The target is an archaeal SWIM-type domain-containing protein, or possibly one domain of it: MLSVKKDYETLKNSAFTVVDEESGKTHSVLFKGDKLEWSCDCMWSSLKNTPCKHIKAVIEYASTKKSKKAIKDVGV

The starting binder is a nanobody (VHH), numbered sequentially along its chain and not by an antibody scheme: QVQLQESGGGLVQAGGSLRLSCAASGSISSFFLVGWYRQAPGKLRELVAAIFSEGNTGYADSVKGRFTISRDNAKNTVYLQMNSLKAEDTAVYYCNAASLLGLYMPPYWGQGTQVTVSS

Backbone model:
Amino acid sequence: MLSVKKDYETLKNSAFTVVDEESGKTHSVLFKGDKLEWSCDCMWSSLKNTPCKHIKAVIEYASTKKSKKAIKDVGV
Amino acid sequence: QVQLQESGGGLVQAGGSLRLSCAASGSISSFFLVGWYRQAPGKLRELVAAIFSEGNTGYADSVKGRFTISRDNAKNTVYLQMNSLKAEDTAVYYCNAASLLGLYMPPYWGQGTQVTVSS
């Protein structure tokens, strides 16, 4: 099961953290508004050039009923 | 598969206003982002304003305080209200979007709508 957190949102960049709840592994997903492009730091994304499961999870998170207000990452 | 069409451009004097429209062939709530872009002759296309699915908005520094992006879900339309227009705002304006469906994101840019600001 993948969980998604929005980290920040600017005009050009929307950033998300995706957590695999079974393994505890995390991945960063970025949307670049100037290019209309999704990216992820995972091995699938770098090898396949197609949307990985992490990007798909972010899209699903954003598509649910009027997505929750962006949860700002509280910087440390 | 959702198509977007720009309209509302024209000739306007400096200091004037225009409202651009971006009409969608489907529900605009199906987009993660709808953005307004512009391209002046010899320059790269730049993102000037965006509205996200949650309703948050963002603006390029060059247009902050002068441009306002908004949406009307009932009309499936996104607007760009452009106030206090300057000569440097002269460009072809395009709207485009990132779909929440994730299966098809057309890279296609339409014809756009010309905005010309005269002094």
């Amino acid at each position: 099961m993948l969980s998604v957190k929005k980290d920040y949102e600017t005009l050009k960049n929307s950033a998300f953290t995706v957590v695999d709840e079974e393994s505890g592994k995390t991945h960063s997903v970025l949307f670049k508004g100037d290019k209309l492009e999704w990216s992820c730091d995972c091995m699938w994304s770098s090898l396949k050039n197609t949307p990985c499961k992490h990007i798909k999870a972010v899209i699903e998170y954003a598509s649910t009923k009027k997505s929750k207000k962006a949860i700002k990452d509280v910087g440390v | 598969q959702v198509q977007l069409q720009e309209s509302g451009g024209g000739l306007v004097q400096a200091g004037g206003s225009l409202r651009l429209s971006c009409a969608a062939s489907g529900s605009i709530s199906s987009f993660f982002l709808v953005g307004w872009y512009r391209q002046a002759p010899g320059k790269l296309r730049e993102l000037v304003a965006a509205i996200f699915s949650e309703g948050n908005t963002g603006y390029a520094d060059s247009v902050k305080g002068r441009f306002t992006i908004s949406r009307d879900n009932a009309k499936n339309t996104v607007y760009l209200q452009m106030n206090s227009l300057k000569a440097e705002d002269t460009a072809v304006y395009y709207c485009n979007a990132a779909s929440l469906l994730g299966l098809y994101m057309p890279p296609y840019w339409g014809q756009g709508t010309q905005v010309t600001v005269s002094s």

The site spans the target's strands (K6, E9, S14, F16, F31, L36, W38), nearby loops (T10 to K12, G33 to K35, P51) and a helical face from I55 to K66. At the outset, binder F32 in CDR1 lies against target S14, F16, F31, W38 and A62. CDR2 meets target K6 and E9, while the framework covers target L11, G33, D34 and L36. All structures and effects described here come from computation, not experiment. Each candidate is compared with the baseline, the best design up to that point, and all substitutions are in the binder.

The first candidate changes F to V at position 31 (CDR1) and E to D at position 54 (CDR2), and the modelled interface deteriorates. Binder F31 has no stable contact to lose, whereas E54 forms a salt bridge with target K6. Aspartate keeps the charge with less reach, but the candidate cannot be placed reliably and the cause stays open.

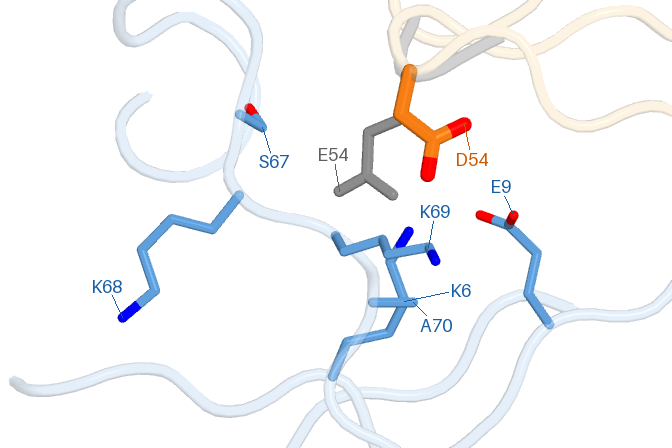
E to D at position 54, overlaid on the baseline pose near target K6 and E9, with the old side chain gray, the new one orange and the target blue. Only one of the repeated predictions is pictured each time, with dashes for its possible hydrogen bonds; the text follows the consensus of the predictions, so the two can differ.

Substituting L to P at position 33, A to V at 98 and Y to R at 104 makes the modelled interface much worse. Binder L33 and the CDR3 residue A98 both rest on target F31, while Y104 has no regular partner. No dependable pose emerges. Proline may distort the backbone, or valine may crowd the target's ring.

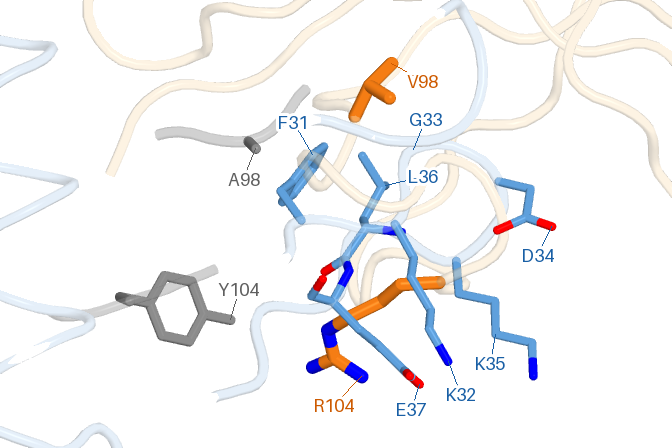
Y to R at position 104 and A to V at 98, overlaid on the baseline pose near target F31 to E37.

With L to G at position 33 and G to I at 58, the modelled interface deteriorates sharply and the binding mode becomes uncertain. Glycine removes the side chain that meets target F31. Isoleucine adds branched bulk where binder G58, in CDR2, only grazes target L11.

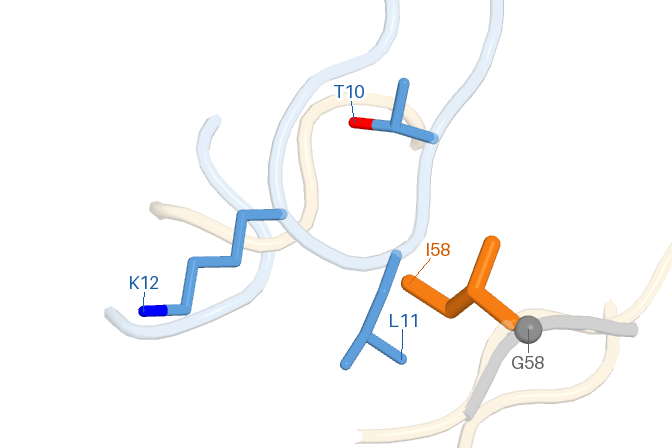
G to I at position 58, overlaid on the baseline pose beside target T10, L11 and K12.

A to W at position 50, F to I at 52 and G to L at 102 together bring a large deterioration, with no credible placement. Binder A50 sits just within reach of target L11, F52 lies against target E9, and G102 has no lasting contact. Tryptophan may be too large for position 50, although the three effects cannot be separated.

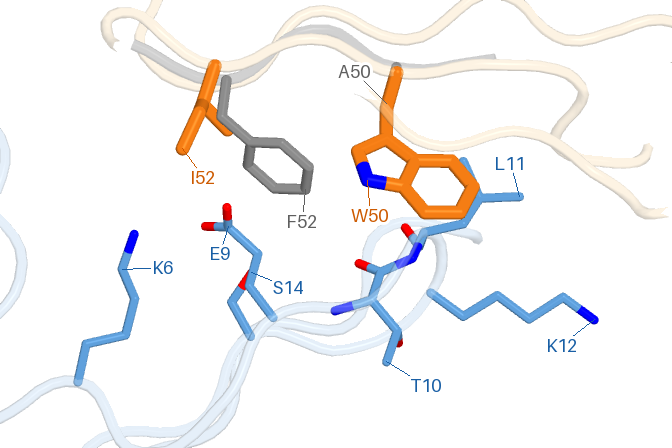
A to W at position 50 and F to I at 52, overlaid on the baseline pose near target E9, T10 and L11.

The next candidate carries L to R at position 33 and G to A at 58, and the modelled interface improves. Arginine retains leucine's contact with target F31 and adds hydrogen bonds to target S14 and the backbone of T10 and L11. Its hydrocarbon stem and polar tip appear to suit an aromatic ring bordered by hydrogen-bond acceptors. Alanine, meanwhile, packs against target L11. The pose shifts, and binder N56 loses its hydrogen bond to target E9. Both substitutions enter the baseline.

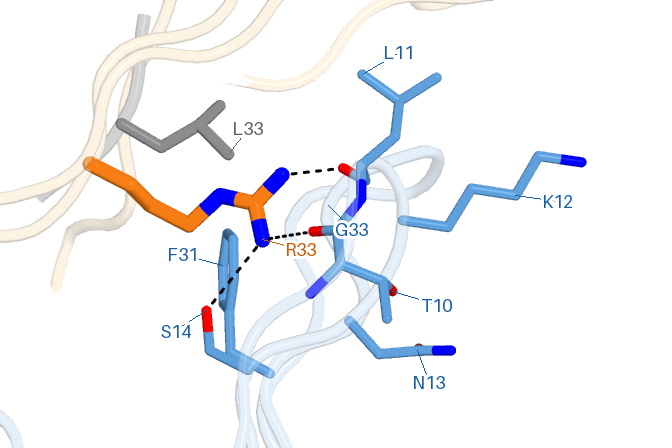
L to R at position 33, among target T10, L11, S14 and F31.

Changing F to R at position 32 and L to I at 103 causes a severe deterioration and leaves the pose unresolved. Binder F32 occupies a nonpolar patch of target F16, F31, W38 and A62, where burying a charge is probably costly. Binder L103 lies against target W38, P51 and I55, and even its isomer may fit differently.

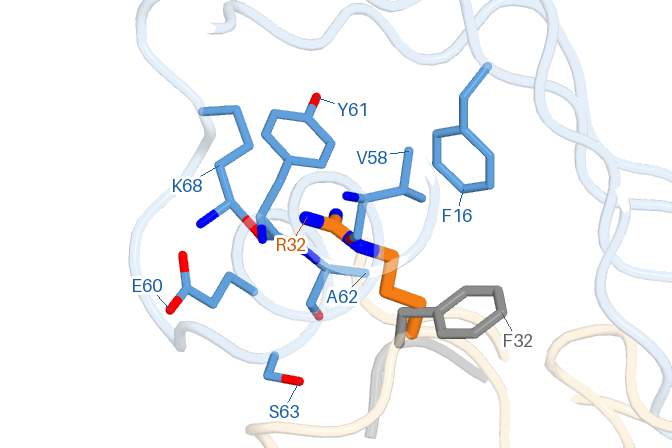
F to R at position 32, overlaid on the baseline pose near target F16, V58 and A62.

S to A at position 27 with F to R at 52 yields a poorer modelled interface. Position 27 makes no consistent contact in either form. Arginine keeps the packing against target E9 and adds a salt bridge to it and a hydrogen bond to the target T10 backbone, while binder L47 reaches target K12. However, binder R33 loses its bond to target S14, so the two arginines may compete within this small region.

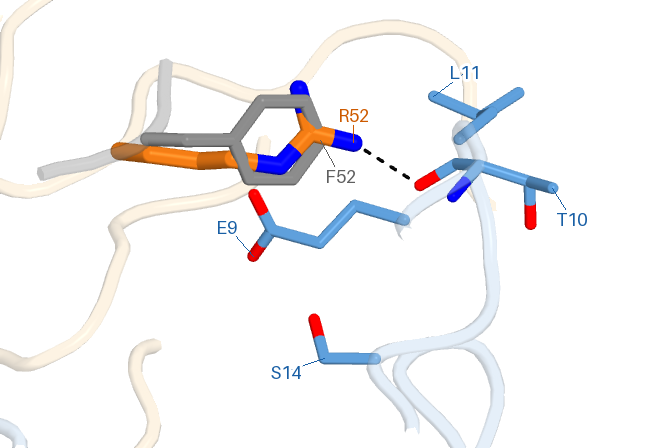
F to R at position 52, beside target E9, T10 and S14.

When A to Q at position 50 accompanies L to M at 100, the modelled interface deteriorates greatly, and no trustworthy complex is obtained. Binder L100 had been resting on target I59, and methionine is a more flexible replacement. Glutamine is another enlargement at position 50, which suggests limited room beside target L11.

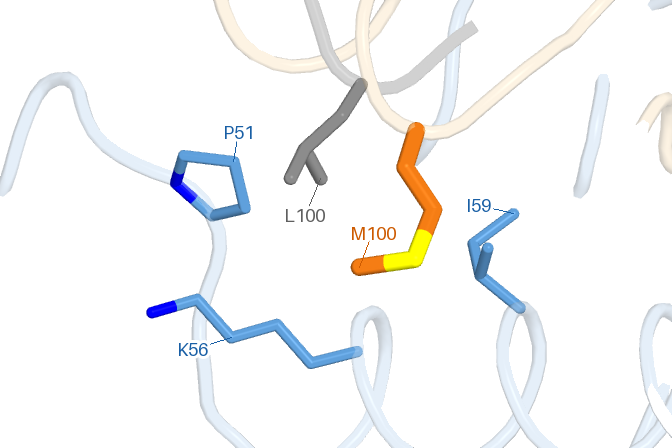
L to M at position 100, near target P51, K56 and I59.

F to L at position 52 and L to S at 101 improve the modelled interface. Leucine contacts target E9 and T10, where phenylalanine met only E9, and neither residue at 101 engages the target steadily. Binder S53 gains hydrogen bonds, one through its backbone, to target E9, and the backbone of binder F31 bonds to target K66. The smaller side chain at 52 may let CDR2 settle closer. The pair is carried forward.

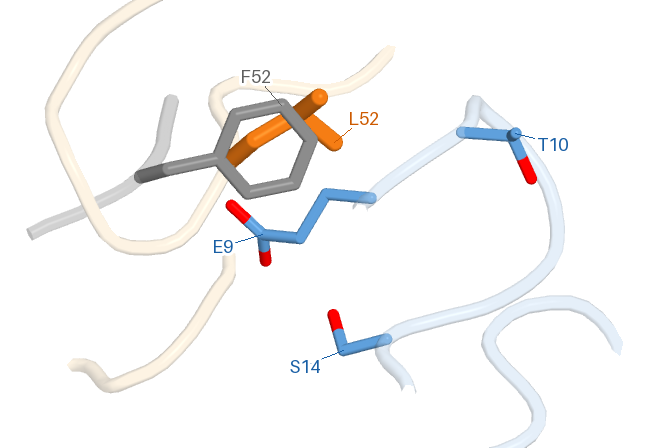
F to L at position 52, with target E9, T10 and S14.

A marked deterioration follows F to Y at position 31 and P to L at 107. Tyrosine lacks the backbone bond to target K66, while leucine, like proline, touches target L36. Binder M105 and Y37 gain packing, but binder R33 loses its bond to target T10, S53 its bond to target K66, and Y37 its contact with target D34. The added packing apparently fails to offset these losses.

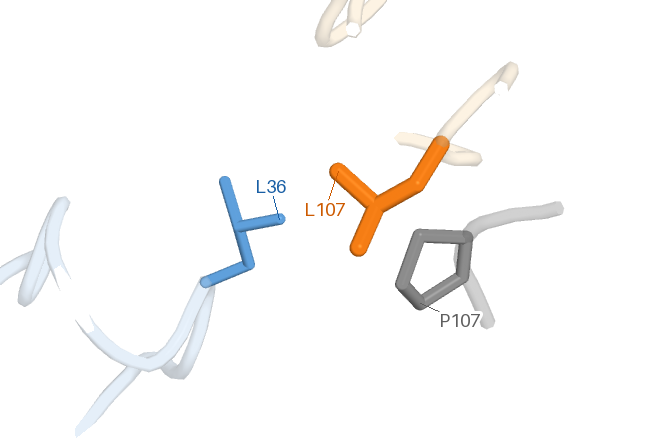
P to L at position 107 beside target L36, with the old binder overlaid on the new pose.

L to F at position 52, combined with A to L at 58, leaves the modelled interface far poorer. Phenylalanine gives up target T10, while the larger residue at 58 spreads from target L11 to E9 and T10. Binder R33 exchanges its bonds to target T10 and S14 for one to G33, binder F31 loses target K66, and binder E54 approaches the like-charged target E9. The extra bulk seems to disturb the polar network.

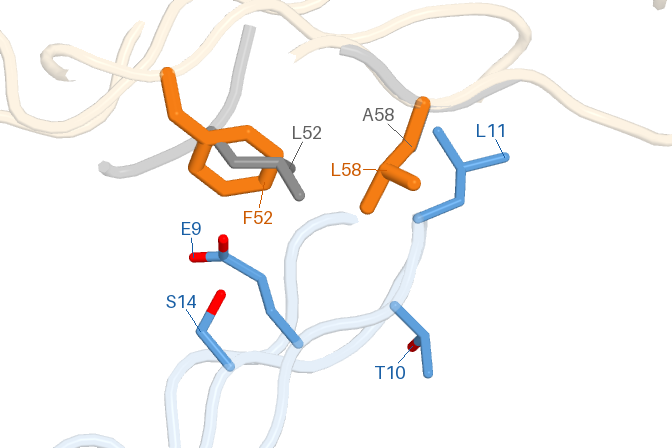
L to F at position 52 and A to L at 58 near target E9, T10 and L11, with the old binder overlaid on the new pose.

With R to E at position 33 and E to D at 54, the modelled interface deteriorates steeply and no pose is well supported. Glutamate cannot donate the hydrogen bonds that arginine supplies to the target's T10–L11 backbone. The substitution at 54 also shortens a side chain that bridges target K6 and K65.

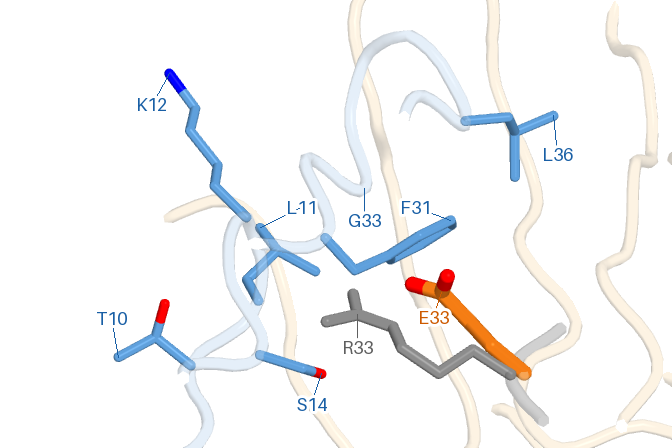
R to E at position 33, overlaid on the baseline pose near target T10, L11, S14 and F31.

Y to D at position 59 and L to Y at 100 also produce a large deterioration. Position 59 only brushes target L11 before and after. Leucine at 100 lies along target A62, S63 and K66, whereas tyrosine meets only I59, and binder S53 loses its backbone bond to target K66. An aromatic ring may fit this helical surface less well.

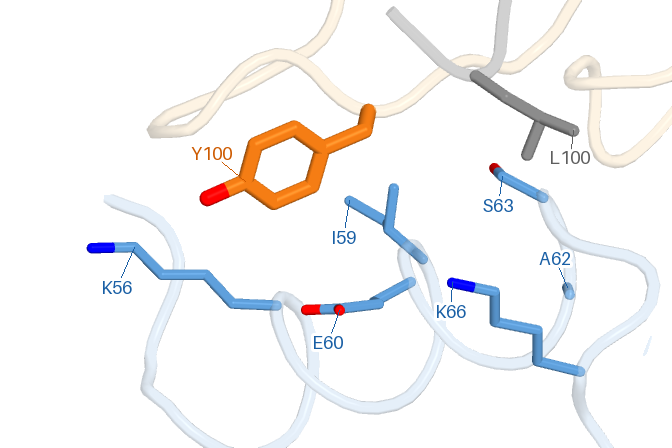
L to Y at position 100, near target I59, A62, S63 and K66.

Another candidate combines S to D at position 29, E to D at 54 and G to D at 55, and the modelled interface improves. Binder D55 packs against target K66 and forms a salt bridge with it, where glycine had no stable contact. D54 keeps the bridge to target K6, but loses K65 and sits near the like-charged E9. D29 gives up serine's faint contact with target K66. Elsewhere, binder F32 gains target V58, and binder L100 and Y104 gain target K56, while L100 leaves target A62 and S63 and L52 leaves target T10. The new salt bridge is a plausible contributor, though it is not tested alone. All three substitutions join the baseline.

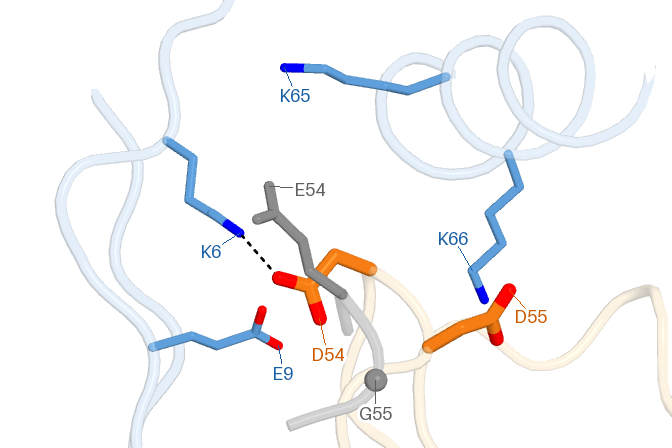
E to D at position 54 and G to D at 55, with target K6, E9, K65 and K66.

R to G at position 33 with S to K at 99 causes the modelled interface to deteriorate heavily, without a reliable binding mode. Glycine removes both arginine's hydrogen bonds and its cover of target F31. Lysine puts a long, charged side chain where serine scarcely reaches the nonpolar target I59.

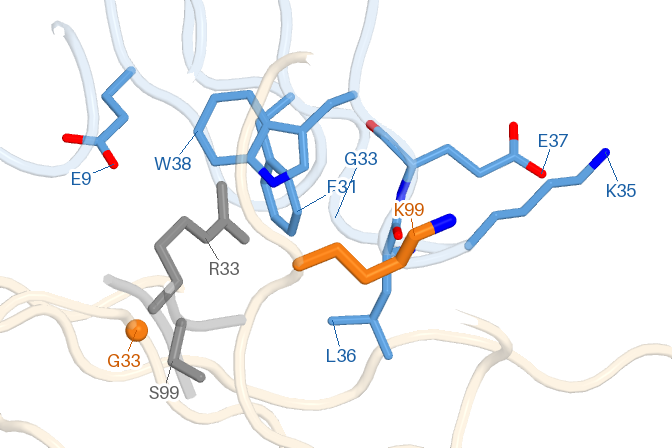
R to G at position 33 and S to K at 99, overlaid on the baseline pose near target F31, L36 and W38.

R to S at position 33 and L to W at 103 give a far weaker modelled interface, whose geometry is uncertain. Serine is probably too short to span target F31 and the T10–L11 backbone. Tryptophan may overfill the space binder L103 occupies among target W38, P51, I55 and I59.

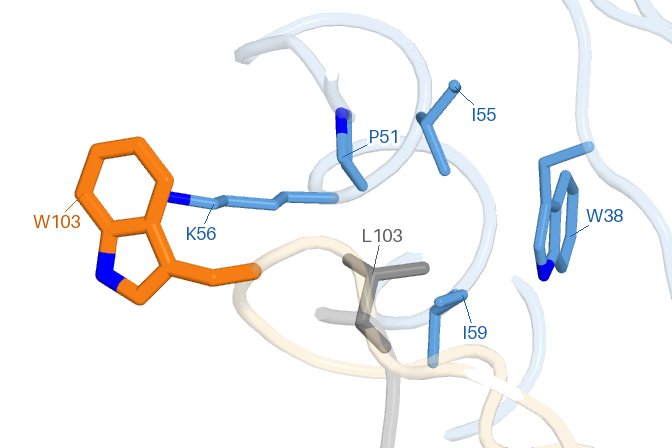
L to W at position 103, overlaid on the baseline pose among target W38, P51, I55 and I59.

For L to F at position 52 with L to G at 103, the deterioration is again large, and no convincing pose is found. Phenylalanine returns a ring to the position beside target E9, while glycine strips away the side chain covering the hydrophobic patch around target W38.

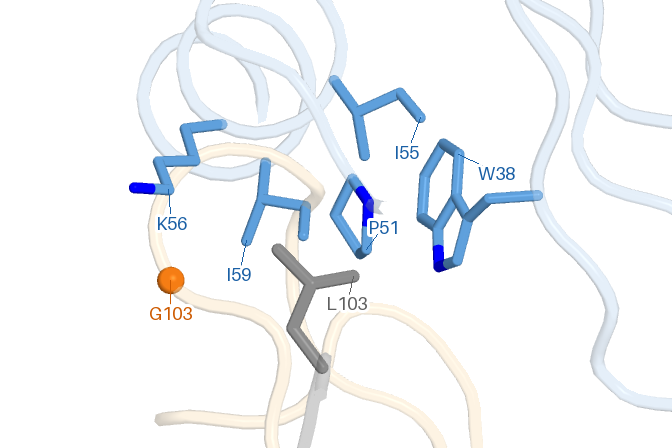
L to G at position 103, overlaid on the baseline pose among target W38, P51, I55 and I59.

The best design overall is the baseline carrying D29, R33, L52, D54, D55, A58 and S101: QVQLQESGGGLVQAGGSLRLSCAASGSIDSFFRVGWYRQAPGKLRELVAAILSDDNTAYADSVKGRFTISRDNAKNTVYLQMNSLKAEDTAVYYCNAASLSGLYMPPYWGQGTQVTVSS

Its modelled interface is much better than that of the starting binder, although the prediction is only moderately confident.

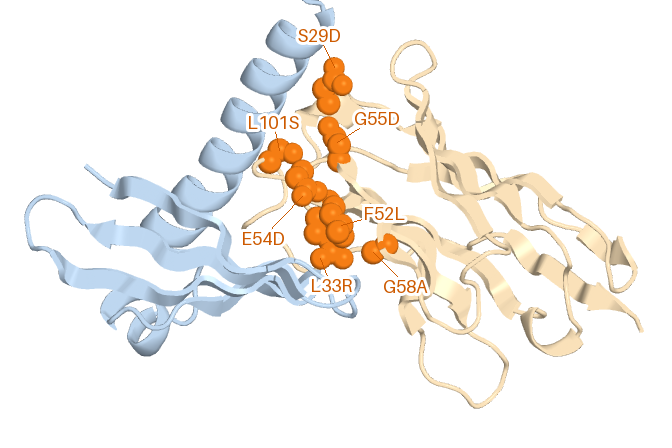
The whole final complex, with the target pale blue, the binder pale orange and the side chains that differ from the start as orange spheres.

Because every candidate combines substitutions, preferences at single positions remain inferences. The predictions favor a hydrophobic core, with binder F32 on the target's F16, F31 and W38, binder L103 against target W38, P51, I55 and I59, and binder L100 on the target helix. Beside it, they favor arginine at 33, which covers target F31 while bonding to S14 and the T10–L11 backbone. In CDR2, they favor alanines at 50 and 58 near target L11, leucine at 52 and serine at 53 against target E9, and acidic residues at 54 and 55 facing target K6 and K66. They argue against a charge at 32, a short or acidic residue at 33, bulk at 50 or 58, replacement of the leucines at 100 and 103, and new contacts gained at the expense of the hydrogen bonds from R33.